Fitting a minibinder to a bacterial DUF72 protein

A phenylalanine projects from the first helix of our target, a bacterial DUF72 domain-containing protein. Its ring lies at one end of a broad site, which a 64-residue minibinder covers with a helix, strands and loops. Every structure and every effect on binding described here is computed by a prediction model rather than measured.

Target sequence: MLEDFLALIPDKMSCAFEFRSKSWFNKEILDLLRARGHSLCTADTDEKPAQEIISTAPWGYLRLRRSDYKEADLSQWLDRILAQNWERAFVFFKHEEEAKGPELARQFRELVDARAKSSN

Starting binder: QNGDILVPLPRDANPILVVDTEFKGKTYLFTFGEPGDEEEYEELKAELAAAIADWRRLEAEAAQ

Modelled complex:
């Protein structure tokens, strides 16, 4: 099923994959993604918190959707992301009517900018 | 993705970062539930076909 799905994707089209069952998380499945440079989505939610990133591509895709991120939480996520040594990462925060998503994105960008200065 | 905010990484982590909401290129996400869900799989294939068409259109536009 997954292998046949991946075969339909053009070689230069890189996609992200989110799995909502533990059954998908095994070496064989992860190696299918790695063979084509597709990213495994890291999804962090109140119901199913993520603590680690599993890298399958030279790029990352993260959905950070908890209701209560502190600055320390964002800093930890940035540490985890930078540790992957990725070419790029797409980091998404929950966009809500209260506009918490844009505030979190701004805070995260400030942390990113601060790390860039430090690594000079 | 509706409701998501894209945030770039710093230069020294790697060069190309994509910033929020009006991202002109696309990222394509496919979400799989339980293994063996044939109805979901058919829906995902239809979504992929549409995504491929969109991706090719964007590639053609970038090449002009």
């Amino acid at each position: 099923m997954l292998e046949d799905f991946l075969a339909l994707i053009p070689d230069k089209m890189s996609c992200a994959f989110e799995f909502r069952s533990k059954s998908w998380f095994n070496k064989e499945i992860l190696d299918l993604l790695r063979a084509r440079g597709h990213s495994l989505c890291t999804a962090d939610t109140d119901e199913k918190p993520a603590q680690e990133i599993i890298s399958t591509a030279p790029w990352g895709y993260l959905r950070l959707r908890r209701s209560d991120y502190k600055e320390a939480d964002l800093s930890q996520w940035l540490d985890r992301i930078l540790a992957q040594n990725w070419e790029r990462a797409f980091v998404f925060f929950k966009h809500e009517e209260e506009a918490k998503g844009p505030e979190l994105a701004r805070q995260f960008r400030e942390l990113v900018d601060a790390r860039a200065k430090s690594s000079n | 993705q509706n409701g998501d905010i894209l945030v770039p990484l710093p230069r020294d982590a790697n060069p190309i970062l994509v910033v929020d909401t009006e991202f002109k290129g696309k990222t394509y996400l496919f979400t799989f539930g339980e293994p063996g869900d044939e109805e979901e799989y058919e829906e995902l294939k239809a979504e992929l076909a549409a995504a491929i068409a969109d991706w090719r259109r964007l590639e053609a536009e970038a090449a002009q």

The binder's first strand pairs with the target's backbone at Val91 and Phe93, and its third strand at Ala16, Glu18 and Arg20. Its helix lies across target Phe5, Leu8 and Met13. Each mutant carries replacements in the binder and is compared with the working design, the best one so far.

Asp4Tyr/Ile16Tyr is predicted to be tolerated. In the binder's opening loop, tyrosine gives up Asp4's salt bridges to target Arg63 and Arg65 but still touches Phe92. On the second strand, Tyr16 loses target Arg88, and some backbone pairing disappears elsewhere. The contacts do not explain why this costs so little. With no gain, the working design stays.

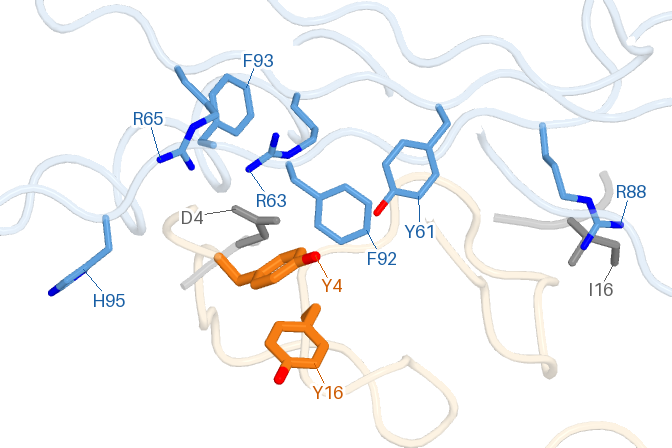
Asp4Tyr/Ile16Tyr, with old side chains in gray, new ones in orange, and target residues including Arg63, Arg65, Arg88 and Phe92 in blue. Dashes in these pictures mark polar contacts in a single prediction; the description keeps to bonds found in a majority of the models.

Phe32Gln/Tyr41Asn is predicted to be severely damaging. Phe32, on the binder's third strand, nestles among target Leu2, Phe5, Phe17, Phe19 and Trp24. Glutamine keeps the backbone bonds but, of that cluster, reaches only Phe19 and Trp24. In the binder's helix, Asn41 loses target Phe5 and the tyrosine's hydrogen bonds. Smaller polar groups probably suit this oily patch poorly, though neither replacement is tested alone.

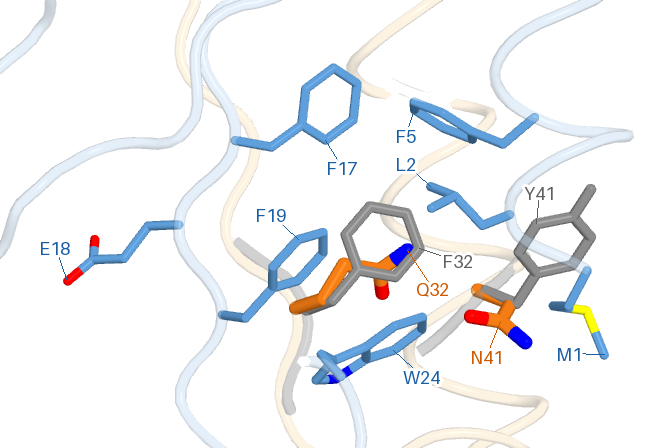
Phe32Gln/Tyr41Asn among target Met1, Phe5, Phe17, Phe19 and Trp24.

Pro8Val/Ile52Val leaves the ranking about level and is set aside. Val8 on the first strand picks up target Arg88 and Phe90, to no evident benefit. Val52 in the helix, one carbon smaller than isoleucine, still covers target Pro10 and Met13.

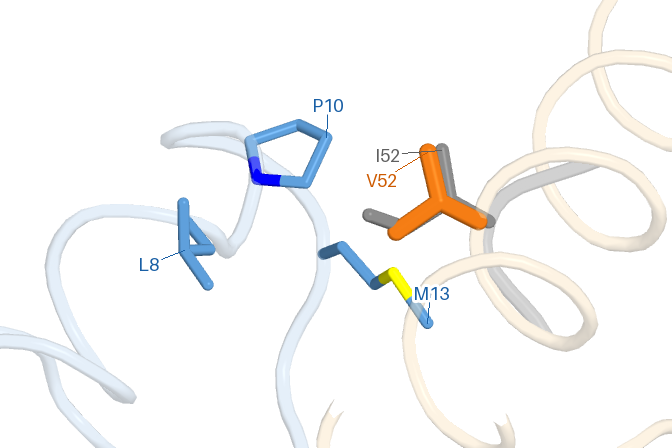
Ile52Val beside target Leu8, Pro10 and Met13.

Leu6Val/Gly36Val ranks far lower. Leu6 on the first strand spans target Phe90 and Phe92, whereas valine reaches only Phe92. In the loop before the helix, Val36 settles against target Met1, while binder Pro35 leaves target Ser23 and Trp24. The cause could be shorter reach at position 6, lost glycine flexibility at 36, or both.

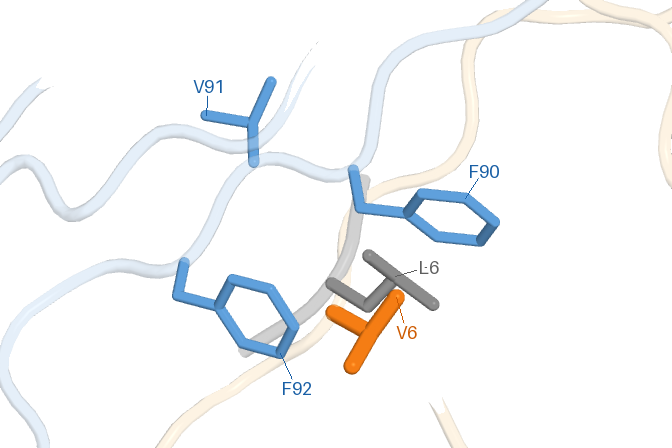
Leu6Val with target Phe90, Val91 and Phe92.

For Leu9Ala/Ile52Val, predicted binding hardly changes. Alanine on the first strand loses the leucine's contact with target Ala89, while Val52 keeps its partners. The binder shifts, and its Asp4 salt bridges break, again suggesting that they contribute little. The working design is unchanged.

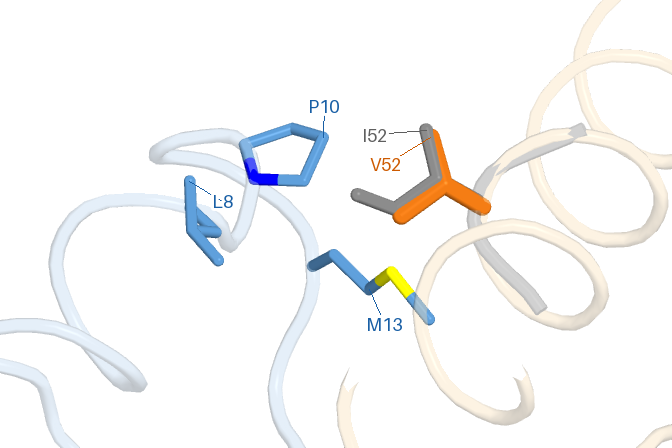
Ile52Val near target Leu8, Pro10 and Met13.

Phe30Trp/Ile52Val is predicted to be tolerated but is not kept. On the third strand, tryptophan meets target Phe5, Cys15 and Phe17 just as phenylalanine does, so there seems to be room for a larger ring. Val52 again holds its contacts, though binder Thr27 slips off target Tyr61.

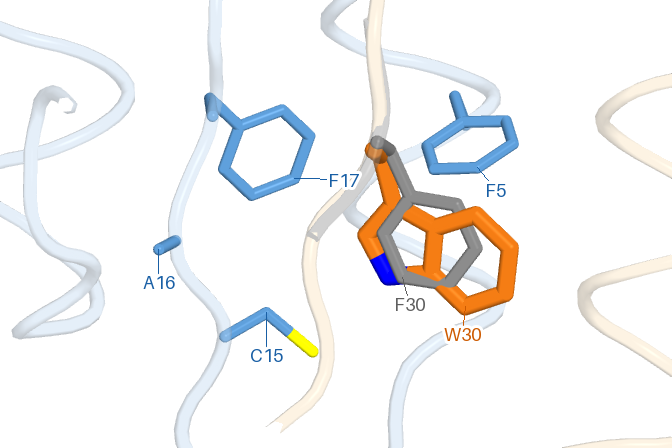
Phe30Trp against target Phe5, Cys15, Ala16 and Phe17.

Ile5Gln/Leu44Val ranks alongside the working design without displacing it. Ile5 on the first strand bonds to the backbone of target Phe93 and rests on Gly101, Pro102 and Ala105. Glutamine finds no lasting partner and the binder moves, so the level outcome is hard to explain. In the helix, Val44 still reaches target Phe5.

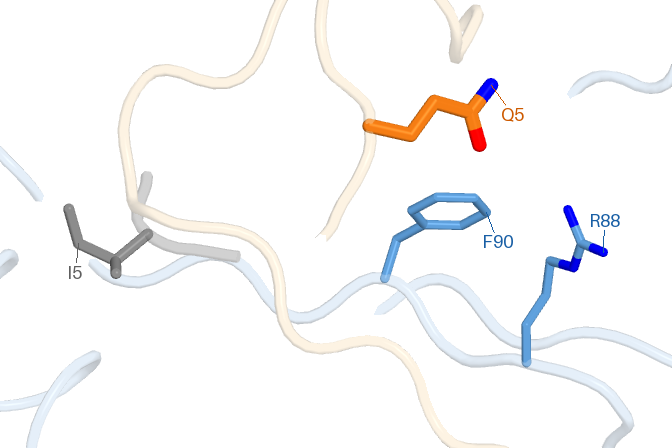
Ile5Gln with target Arg88 and Phe90, the old binder overlaid on the new pose.

Tyr41Trp/Leu44Val is predicted to be neutral and is left behind. Tryptophan lacks the tyrosine's hydrogen bonds but still covers target Met1 and Phe5, and binder Val44 also stays on that phenylalanine. This suggests that a hydroxyl at position 41 is dispensable.

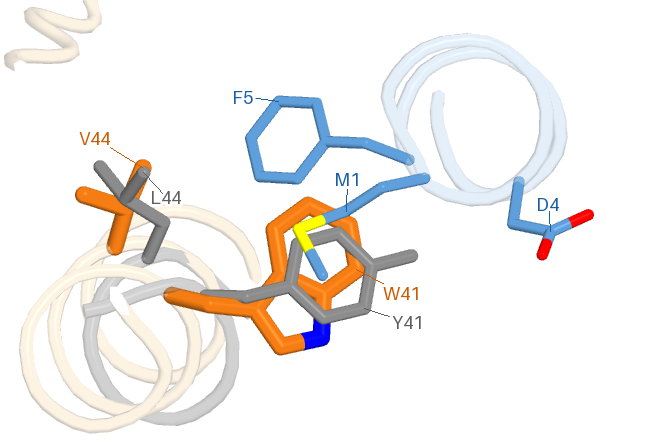
Tyr41Trp/Leu44Val around target Met1, Asp4 and Phe5.

With Leu29Met/Tyr41Leu, the ranking barely moves and the working design stands. Met29 on the third strand trades target Phe17 and Cys41 for Arg63, keeping Ala16 and Tyr61. Leu41 touches only target Met1, as asparagine did. That hints that losing binder Phe32 drove the earlier drop, although leucine is also oilier than asparagine.

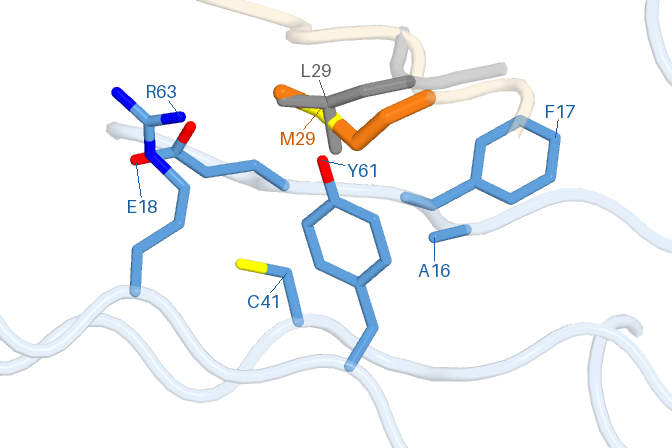
Leu29Met among target Ala16, Phe17, Cys41, Tyr61 and Arg63.

Ala13Tyr/Asn14Tyr is predicted to be tolerated, with no gain to carry forward. Neither ring in this binder loop settles on the target, so the extra bulk apparently goes unused. Elsewhere, binder Asp20 gains a salt bridge to target Arg88, and binder Gly3 loses its backbone bond to target His95.

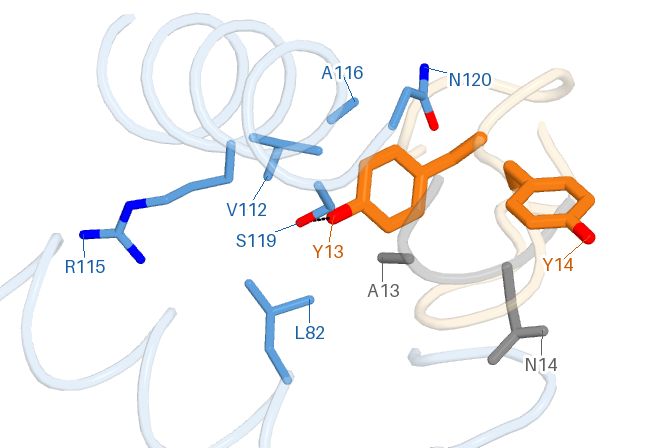
Ala13Tyr/Asn14Tyr with target Leu82, Val112, Ala116 and Ser119, the old binder overlaid on the new pose.

Pro10Lys/Phe23Tyr is predicted to strengthen binding and becomes the working design. On the first strand, Lys10 gives up the proline's contact with target Val112 and only grazes Glu87 and Arg88. Tyr23, in a binder loop, keeps target Phe90 and adds Arg88, which also forms a salt bridge with binder Asp20. A closer fit around that arginine may help, but the same bridge brought no gain in the previous mutant, and neither replacement can take sole credit.

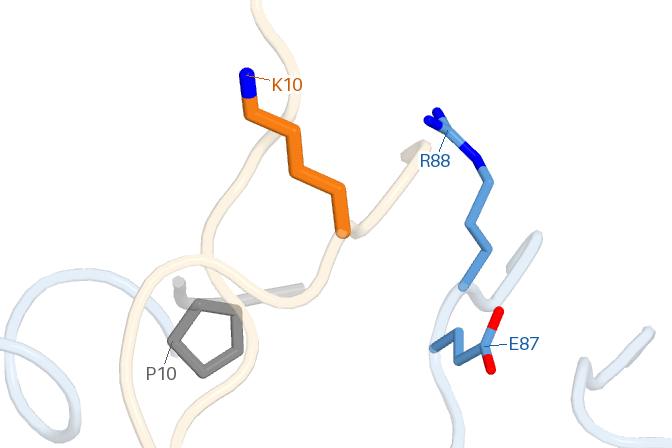
Pro10Lys with target Glu87 and Arg88, the old binder overlaid on the new pose.

Ile5Val/Tyr23Thr is predicted to weaken binding. Val5 loses its hold on the target, Thr23 merely brushes target Phe90, and the binder shifts, breaking its Asp20 salt bridge. Since glutamine at position 5 was tolerated, the missing ring at 23 is the likelier cause, though that comparison involves an earlier working design.

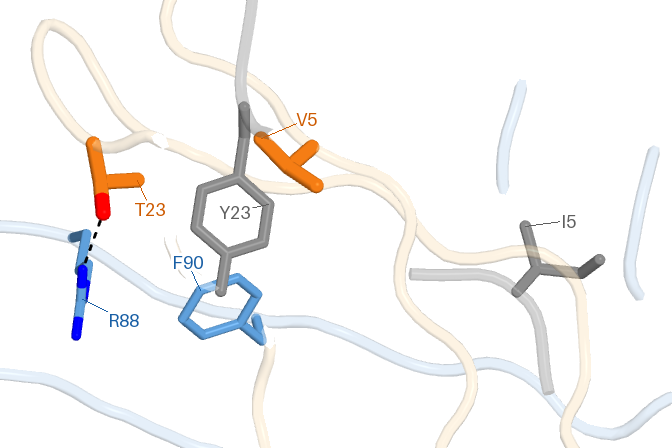
Ile5Val/Tyr23Thr with target Arg88 and Phe90, the old binder overlaid on the new pose.

Pro15Gly/Thr27Val ranks higher, and both replacements join the working design. Just before the third strand, valine swaps threonine's hydroxyl for a methyl group, adding target Trp59 and Phe92 to the existing Tyr61 and Phe90. A fully nonpolar side chain plausibly suits these rings better. Position 15 on the second strand has no stable target contact before or after, but glycine could help by freeing the backbone.

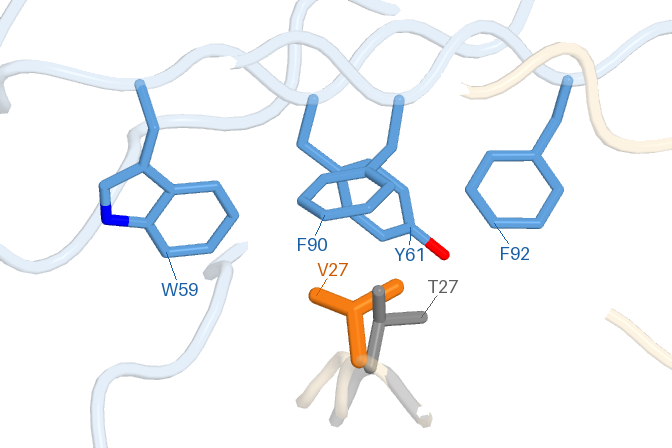
Thr27Val among target Trp59, Tyr61, Phe90 and Phe92.

Val27Ile/Leu29Gly ranks about the same and is not adopted. Ile27 stays nonpolar and keeps target Trp59, Tyr61 and Phe90, losing Phe92. Gly29 sheds nearly all of the leucine's packing, and binder Thr31 loses its hydrogen bond to target Glu18. The contacts do not account for so mild a result.

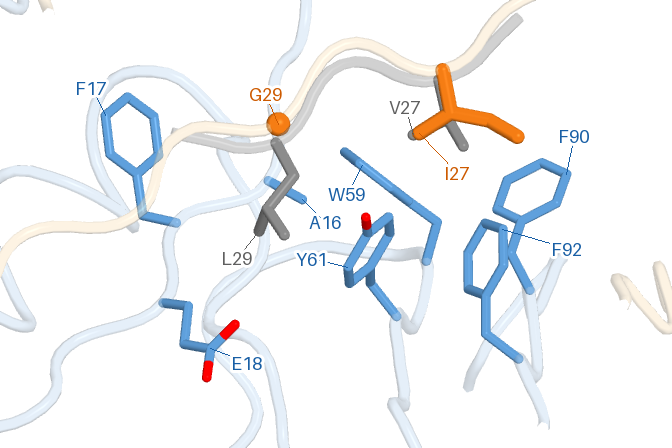
Val27Ile/Leu29Gly with target Ala16, Phe17, Trp59, Tyr61 and Phe90.

Tyr23Phe/Gly33Asp is predicted to be tolerated, leaving the working design in place. Phe23 retains target Phe90 but not Arg88. Asp33, just past the third strand, keeps the backbone hydrogen bond to target Trp24, which needs no particular side chain. The ring at 23 thus seems to matter more than its hydroxyl.

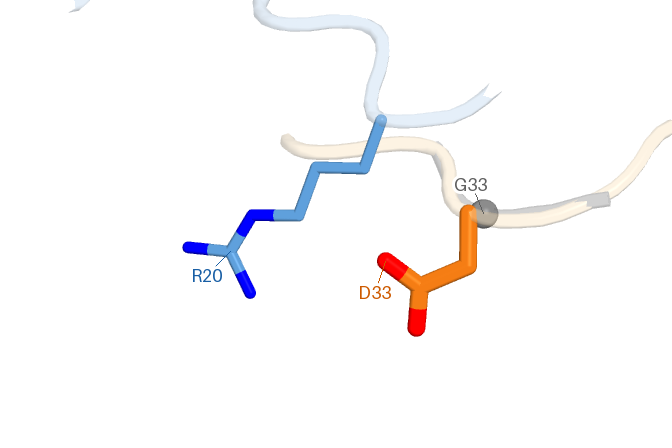
Gly33Asp beside target Arg20.

Pro35Asn/Leu48Trp is predicted to weaken binding sharply. In the loop, Asn35 adds hydrogen bonds to target Ser23. In the helix, Trp48 keeps target Phe5 but loses Leu8 and Ile9, while binder Tyr41 and Leu44 both come off that phenylalanine. The bulky ring may pry the helix away, although losing proline's rigidity could also contribute.

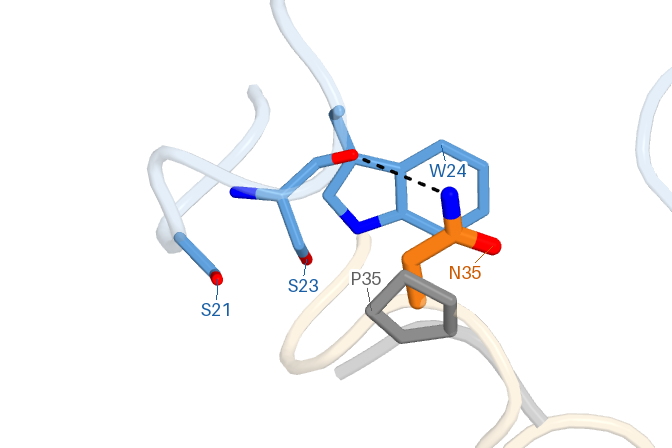
Pro35Asn with target Ser21, Ser23 and Trp24.

The best design overall carries Pro10Lys/Pro15Gly/Phe23Tyr/Thr27Val. It ranks far higher than the start, and its interface is predicted with confidence.

Final binder: QNGDILVPLKRDANGILVVDTEYKGKVYLFTFGEPGDEEEYEELKAELAAAIADWRRLEAEAAQ

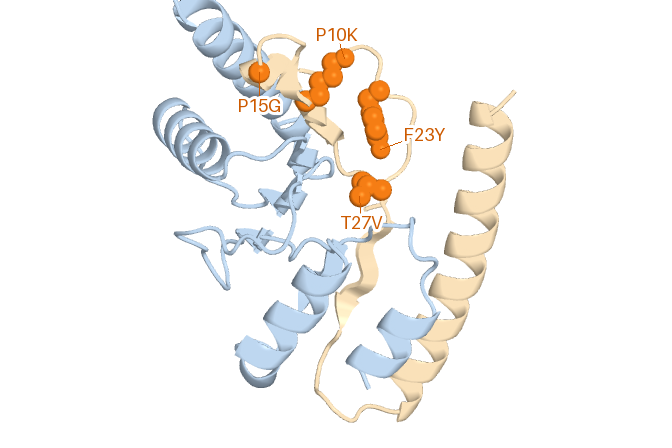
The final complex, with the target in pale blue, the binder in pale orange, and side chains that differ from the start as orange spheres.

The predictions favor a binder that pairs with the target's strands and covers the aromatic patches beside them. Around target Phe5, that means binder phenylalanine at 32, an aromatic ring at 30, leucine at 48, and hydrophobic side chains, with some latitude in size, at 41, 44 and 52. Around target Phe90, it means binder leucine at 6, an aromatic ring at 23, and valine or isoleucine at 27. Binder Lys10 and Gly15 accompany the gains, though their own roles are unresolved, while positions 4, 5, 9 and 29 can shed contacts at little predicted cost.

Because the replacements come in pairs, what to avoid remains an inference. The predictions disfavor smaller polar residues at binder positions 32 and 41, shortening Leu6 while filling out Gly36, removing the ring at 23 while trimming Ile5, and enlarging Leu48 while replacing Pro35.